Q: The target is a type II toxin-antitoxin system death-on-curing family toxin from Pseudomonadota.

Target sequence: MERKLLQSTLARPRQISAYVRAPSIIDMAAAYTAEIVRNHPFIDGNKRTGFMAGVLFLEPNGYRFTASEEDAAQAVLGLAAGTLDEQGYAAFLRANASFL

Starting minibinder: LSFLEELDKIIKDKEELEKLKKAMKEFVEKLPFKDPEEKERQRKMLEEFVKEVLKNGGSALSIVALIQAILKDIELVNAQN

Co-folded model of the target and the binder:
């Protein structure tokens, strides 16, 4: 129990730095995915295309996307179905992208 | 067959094809990475993206517009660093 508190305390400066940069970049990546998924600019494949557009922005900005294909598909499906909003998708990216 | 050679078979309008090839090359060249392995990883990801859009009926010009917008945003974020 207390070991987890100590690890959290020692990680605080790193978390603050990541939050300052991560929300901006992560939020922009989520917006790319959400725009394509919601606006349906293509006949088919908007979920996969939207996901890939988000990652094409995210990774050149210093992140590595780390979720499995199954977890990514479920998140994008939730976004398309409306059970996950854009902020929820951004939280999924935040939990599944490691800053390099 | 390289991916660019496969595009020749898919996109019949030569002007659109050349615009797409040029936009893809520019995207990879202007990425902020110096590591050739990371640039190659991103090139492959871009190729998969282009393939996905074309497979789903998207146009070459729609792809050009989208990757140019993404690249512009990448450059803007990196210019602030």
């Amino acid at each position: 129990m207390e070991r987890k508190l100590l690890q959290s305390t020692l990680a605080r400066p790193r978390q603050i730095s990541a939050y300052v940069r991560a929300p901006s970049i992560i939020d922009m990546a989520a917006a790319y995915t959400a725009e394509i998924v919601r606006n349906h600019p293509f006949i088919d494949g908007n979920k996969r295309t939207g996901f890939m557009a988000g990652v094409l922005f995210l990774e050149p900005n210093g992140y590595r996307f780390t979720a499995s294909e199954e977890d990514a598909a479920q998140a994008v499906l939730g976004l398309a179905a409306g059970t996950l909003d854009e902020q929820g998708y951004a939280a999924f990216l935040r939990a599944n992208a490691s800053f390099l | 067959l390289s991916f660019l050679e496969e595009l020749d078979k898919i996109i019949k309008d030569k002007e659109e094809l050349e615009k797409l090839k040029k936009a893809m090359k520019e995207f990879v060249e202007k990425l902020p990475f110096k590591d050739p392995e990371e640039k190659e990883r991103q090139r492959k990801m871009l190729e998969e993206f282009v393939k996905e859009v074309l497979k789903n009926g998207g146009s070459a010009l729609s792809i050009v517009a989208l990757i140019q917008a993404i690249l512009k945003d990448i450059e803007l974020v990196n210019a602030q660093n």

A: Every structure and binding outcome here comes from computation, and nothing has been measured.

Q: What do F33->R and Q42->M do to the starting binder?

A: The pair is predicted to be beneficial, and this mutant becomes the baseline. On helix 3, M42 trades glutamine's hydrogen bond to target E59 for packing against it, and still meets target P60. In the loop, R33 only grazes that proline, where F33 rested against it. A greasier position 42 may suit this patch, but neither substitution is isolated.

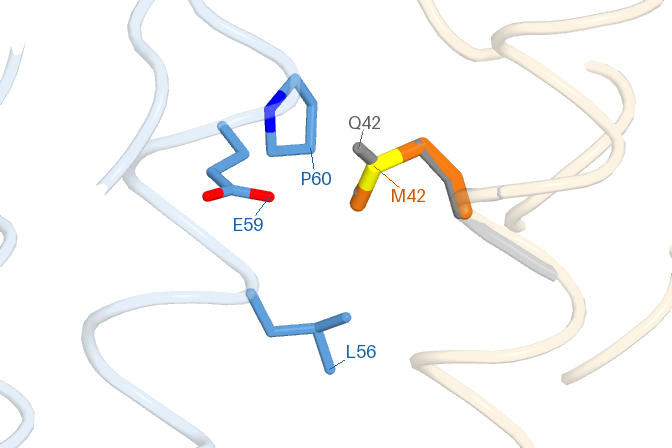
Q42->M near target L56, E59 and P60, with the old binder overlaid on the new pose: old side chain gray, new orange, target residues blue. The close-ups each come from a single predicted structure, whose polar contacts are dashed; the discussion ignores those that don't recur across predictions.

Q: What about R41->M with I70->M?

A: The modelled interaction gets much weaker, so the baseline stands. M41 loses arginine's salt bridge to target E59 and most of its contact with target R64. On helix 4, M70 meets the same target residues as isoleucine, Y32, A53, L56 and F57, but binder N78 loses its hydrogen bond to target N61. Either substitution could be responsible.

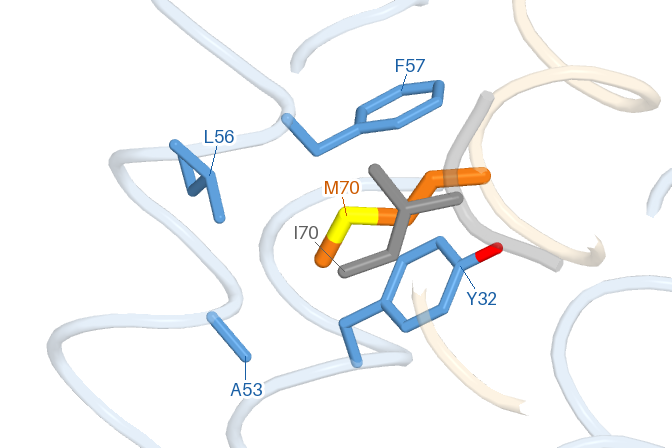
I70->M with target Y32, A53, L56 and F57.

Q: And R41->K with K72->M?

A: This mutant is predicted to be deleterious and is dropped. K41 keeps the salt bridge to target E59 but no longer lies against target R64, which also loses its salt bridge to binder E38. M72 adds packing on target R14. Positive charge alone may not replace arginine's flat end group beside R64.

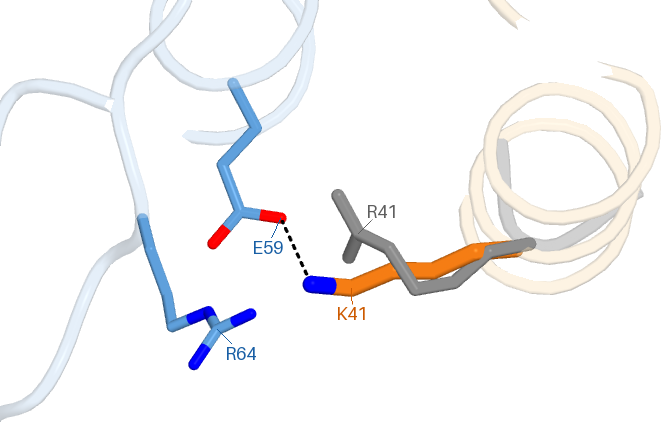
R41->K with target E59 and R64.

Q: How do M45->V and L46->Y fare on helix 3?

A: They are predicted to be strongly deleterious, and neither is kept. The shorter V45 retains target L56 but loses V55, while Y46 hardly reaches L56, which leucine packed against. Valine's poor helix propensity or tyrosine's bulk could be the cost.

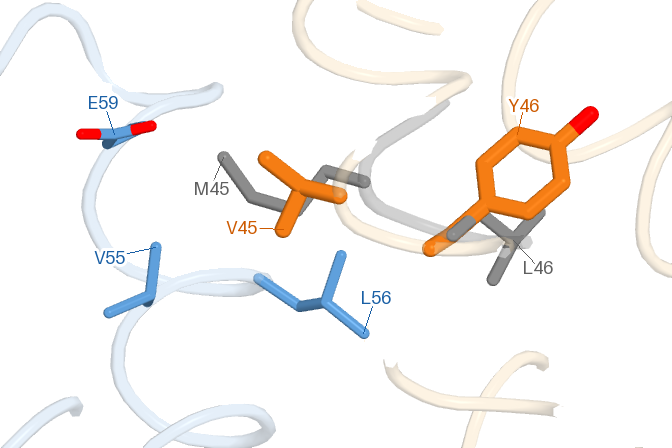
M45->V and L46->Y with target V55, L56 and E59.

Q: What happens with L17->A and M45->K?

A: The modelled interaction gets stronger, and both join the baseline. K45 gives up methionine's packing on target V55 and L56 for a salt bridge with target E59, while binder M42 now reaches L56. Position 17, on helix 2, has no steady target contact either way. The new charge pair is the likelier explanation, though A17 could act through the fold.

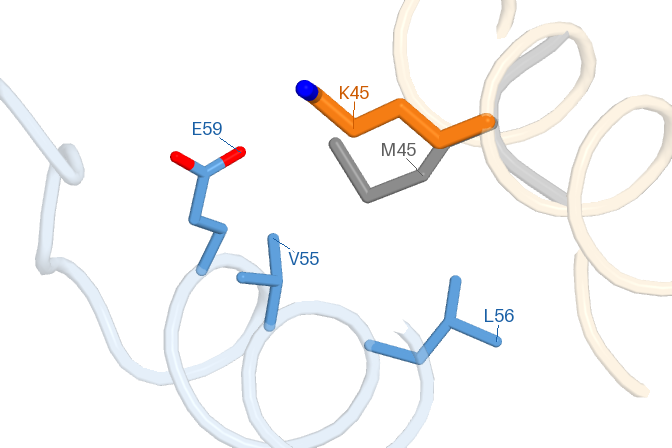
M45->K with target V55, L56 and E59.

Q: Next, L31->F with D73->W?

A: Predicted binding weakens sharply, leaving the baseline unchanged. F31 sits on target P60 as leucine did. On helix 4, W73 keeps aspartate's hydrogen bond to target Y32 and packing on M28 and F57, and extends to target P13, R14 and S17. However, binder A69 loses its backbone hydrogen bond to Y32, so the large ring may disturb how the helix sits.

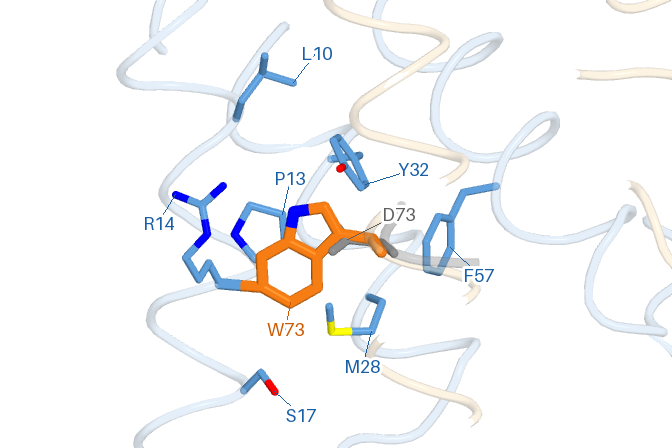
D73->W with target L10, P13, R14, S17, M28, Y32 and F57.

Q: What do A65->G and L66->M do on helix 4?

A: They are predicted to be neutral and are not carried forward. Position 65 makes no steady target contact with either residue. M66 leaves target Y32 and I36 for target F42, apparently exchanging one hydrophobic contact for a comparable one.

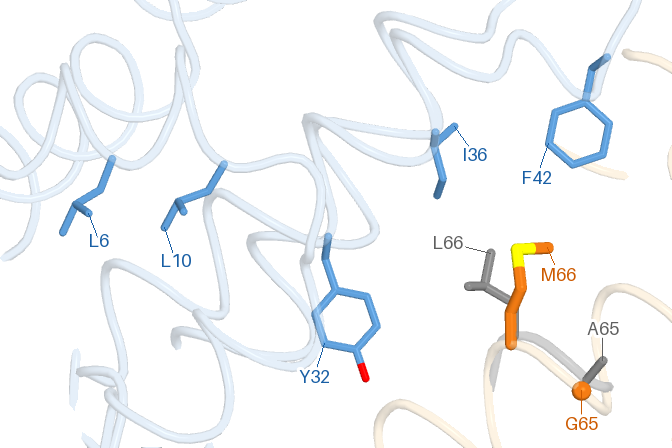
L66->M and A65->G with target L6, L10, Y32, I36 and F42.

Q: How about G58->I with D73->N?

A: The modelled interaction gets far weaker, and the baseline holds. I58 adds loop packing on target F42 and T49. N73 retains the contacts with target M28, Y32 and F57 and gains a hydrogen bond to target S17. Meanwhile, binder M42 and L46 both come off target L56. Losing the loop's flexible glycine may shift the helices, or aspartate's charge may matter, since W73 lacked it too.

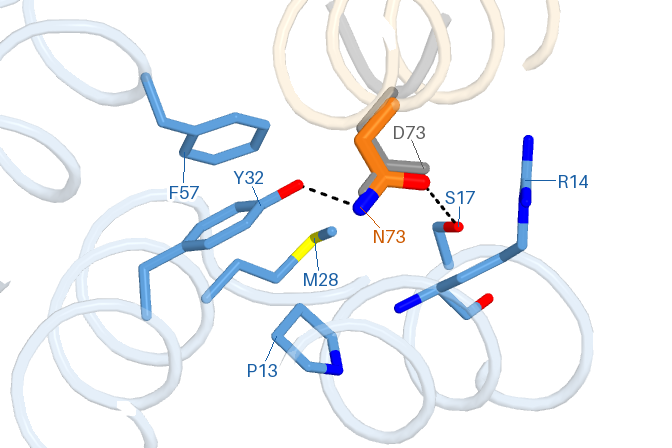
D73->N with target P13, R14, S17, M28, Y32 and F57.

Q: And N56->Q with L76->M?

A: Predicted binding is about the same, so the baseline stays. On helix 3, Q56 lies against target D44 and G45 just as asparagine did. M76 only brushes target M28, where leucine had no steady contact. Both are conservative substitutions that add little to the interface.

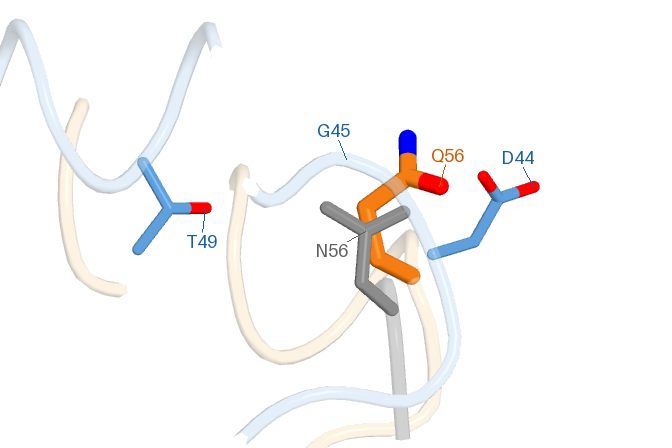
N56->Q with target D44, G45 and T49.

Q: What comes of R41->H with K72->Q?

A: The pair is predicted to be neutral and is not adopted. H41 replaces the salt bridge to target E59 with a hydrogen bond and still packs on target R64, while Q72 gains a hydrogen bond to target R14. With binder K45 now pairing with E59, a charge at 41 may be dispensable. Histidine also preserves the R64 packing that lysine and methionine lost.

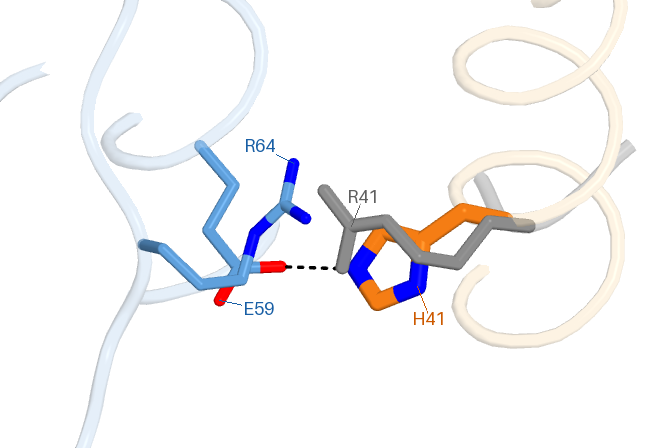
R41->H with target E59 and R64.

Q: What about E48->I with L66->G?

A: The modelled interaction gets weaker, and the mutant is set aside. On helix 3, I48 packs on target M52, which glutamate scarcely reached. G66 loses target Y32 and I36, and binder A69's backbone hydrogen bond to Y32 disappears. Unlike methionine, glycine offers little replacement packing, and it may loosen helix 4.

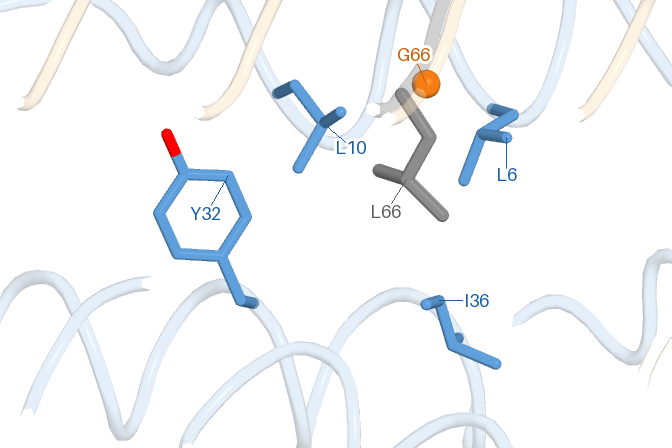
L66->G with target L6, L10, Y32 and I36.

Q: How do F49->Y and L66->R fare?

A: This mutant is predicted to be beneficial and becomes the baseline. On helix 3, Y49 covers the same target residues as phenylalanine: T49, M52, A53 and L56. R66 preserves leucine's packing on target Y32 and I36 and adds a salt bridge to target E35. Its long stem and charged tip plausibly suit a hydrophobic patch with an acidic edge, though tyrosine may contribute too.

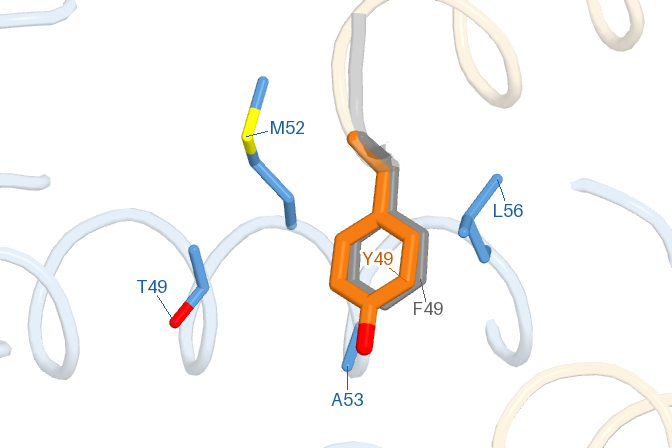
F49->Y with target T49, M52, A53 and L56.

Q: What happens with R66->L and V77->F?

A: A large loss in binding is predicted, so the baseline remains. L66 still meets target Y32 and I36 but cannot form the salt bridge to E35. Farther along helix 4, valine sat among target I25, M28 and F57, whereas F77 touches only S24 and I25. The ring may be too big for valine's niche.

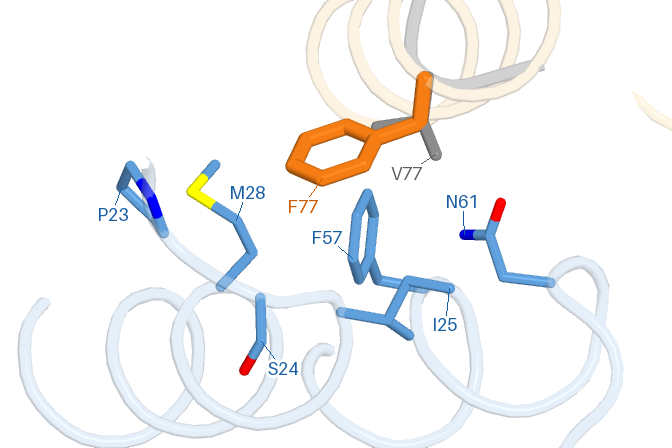
V77->F with target P23, S24, I25, M28, F57 and N61.

Q: And M42->K with Y49->K?

A: Together they are predicted to be severely deleterious and are discarded. No reliable bound arrangement emerges, so the lysines' contacts are unknown. M42 lay against target L56, E59 and P60, and Y49 against target T49, M52, A53 and L56. Placing charges on this largely nonpolar surface is probably costly.

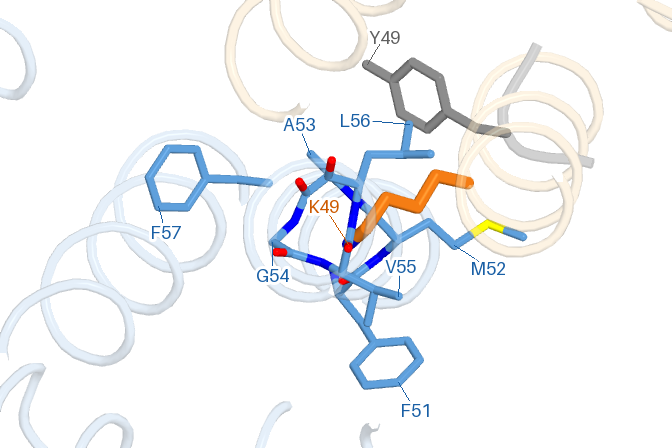
Y49->K, with the mutant overlaid on the earlier design's pose, near target F51, M52, A53, G54, V55, L56 and F57.

Q: What about Y49->I with V53->A?

A: The modelled interaction gets much weaker, and the baseline is retained. The binder's placement is too uncertain to assign new contacts. Both substitutions shrink helix 3 side chains that packed on target T49, and isoleucine may be unable to span the surface out to target L56 as a ring does.

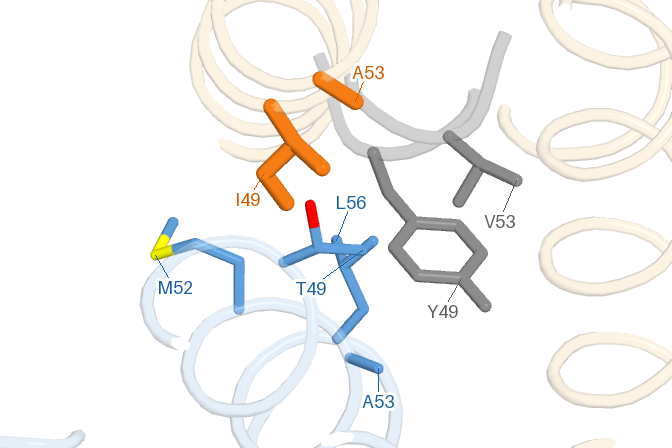
Y49->I and V53->A with target T49, M52, A53 and L56.

Q: What do R33->F and R66->L do?

A: Restoring these starting residues is predicted to be strongly deleterious, and neither is kept. F33 regains packing on target P60. L66 touches target L10, Y32 and I36 but forfeits the E35 salt bridge. Both mutants containing R66->L fare much worse, which points toward that bridge, although each carries a second substitution.

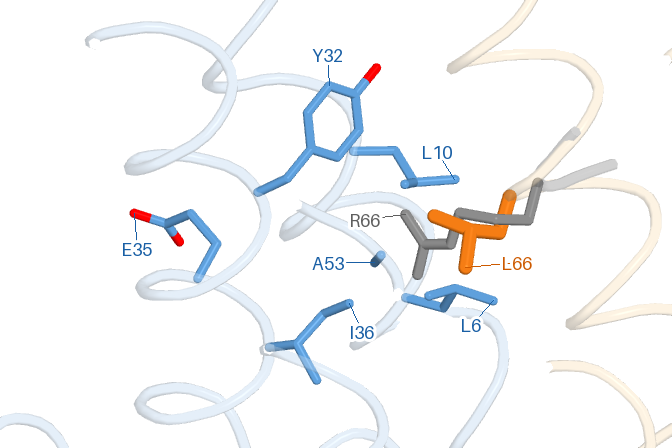
R66->L with target L6, L10, Y32, E35, I36 and A53.

Q: Which design is best overall?

A: The baseline carrying L17->A, F33->R, Q42->M, M45->K, F49->Y and L66->R. Its interface is confidently modelled, and it is predicted to bind far better than the start.

Final sequence: LSFLEELDKIIKDKEEAEKLKKAMKEFVEKLPRKDPEEKERMRKKLEEYVKEVLKNGGSALSIVARIQAILKDIELVNAQN

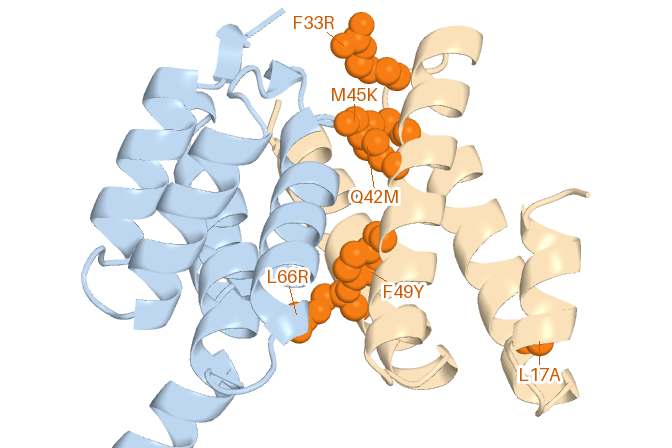
The whole final complex, with the target pale blue, the binder pale orange and side chains that differ from the start as orange spheres.

Q: What does this target want from a binder?

A: The predictions favor a hydrophobic centre with complementary charges at its rim, presented by helices 3 and 4. The centre takes an aromatic ring at binder position 49, over target T49, M52, A53 and L56. Around it, binder M42, L46 and I70 share target L56, binder V53 meets target T49, and the compact V77 fits among target I25, M28 and F57.

At the rim, they favor long basic side chains: binder K45 for target E59 and binder R66 for target E35. Position 41 suits arginine or histidine lying against target R64. Binder D73 and the A69 backbone both hydrogen-bond to target Y32.

Since the substitutions came in pairs, individual blame is uncertain, but the predictions argue against charging or shrinking the centre, putting large rings at 46, 73 or 77, replacing G58 or D73, and removing R66. Extra contacts often fail to improve predicted binding when established ones are lost.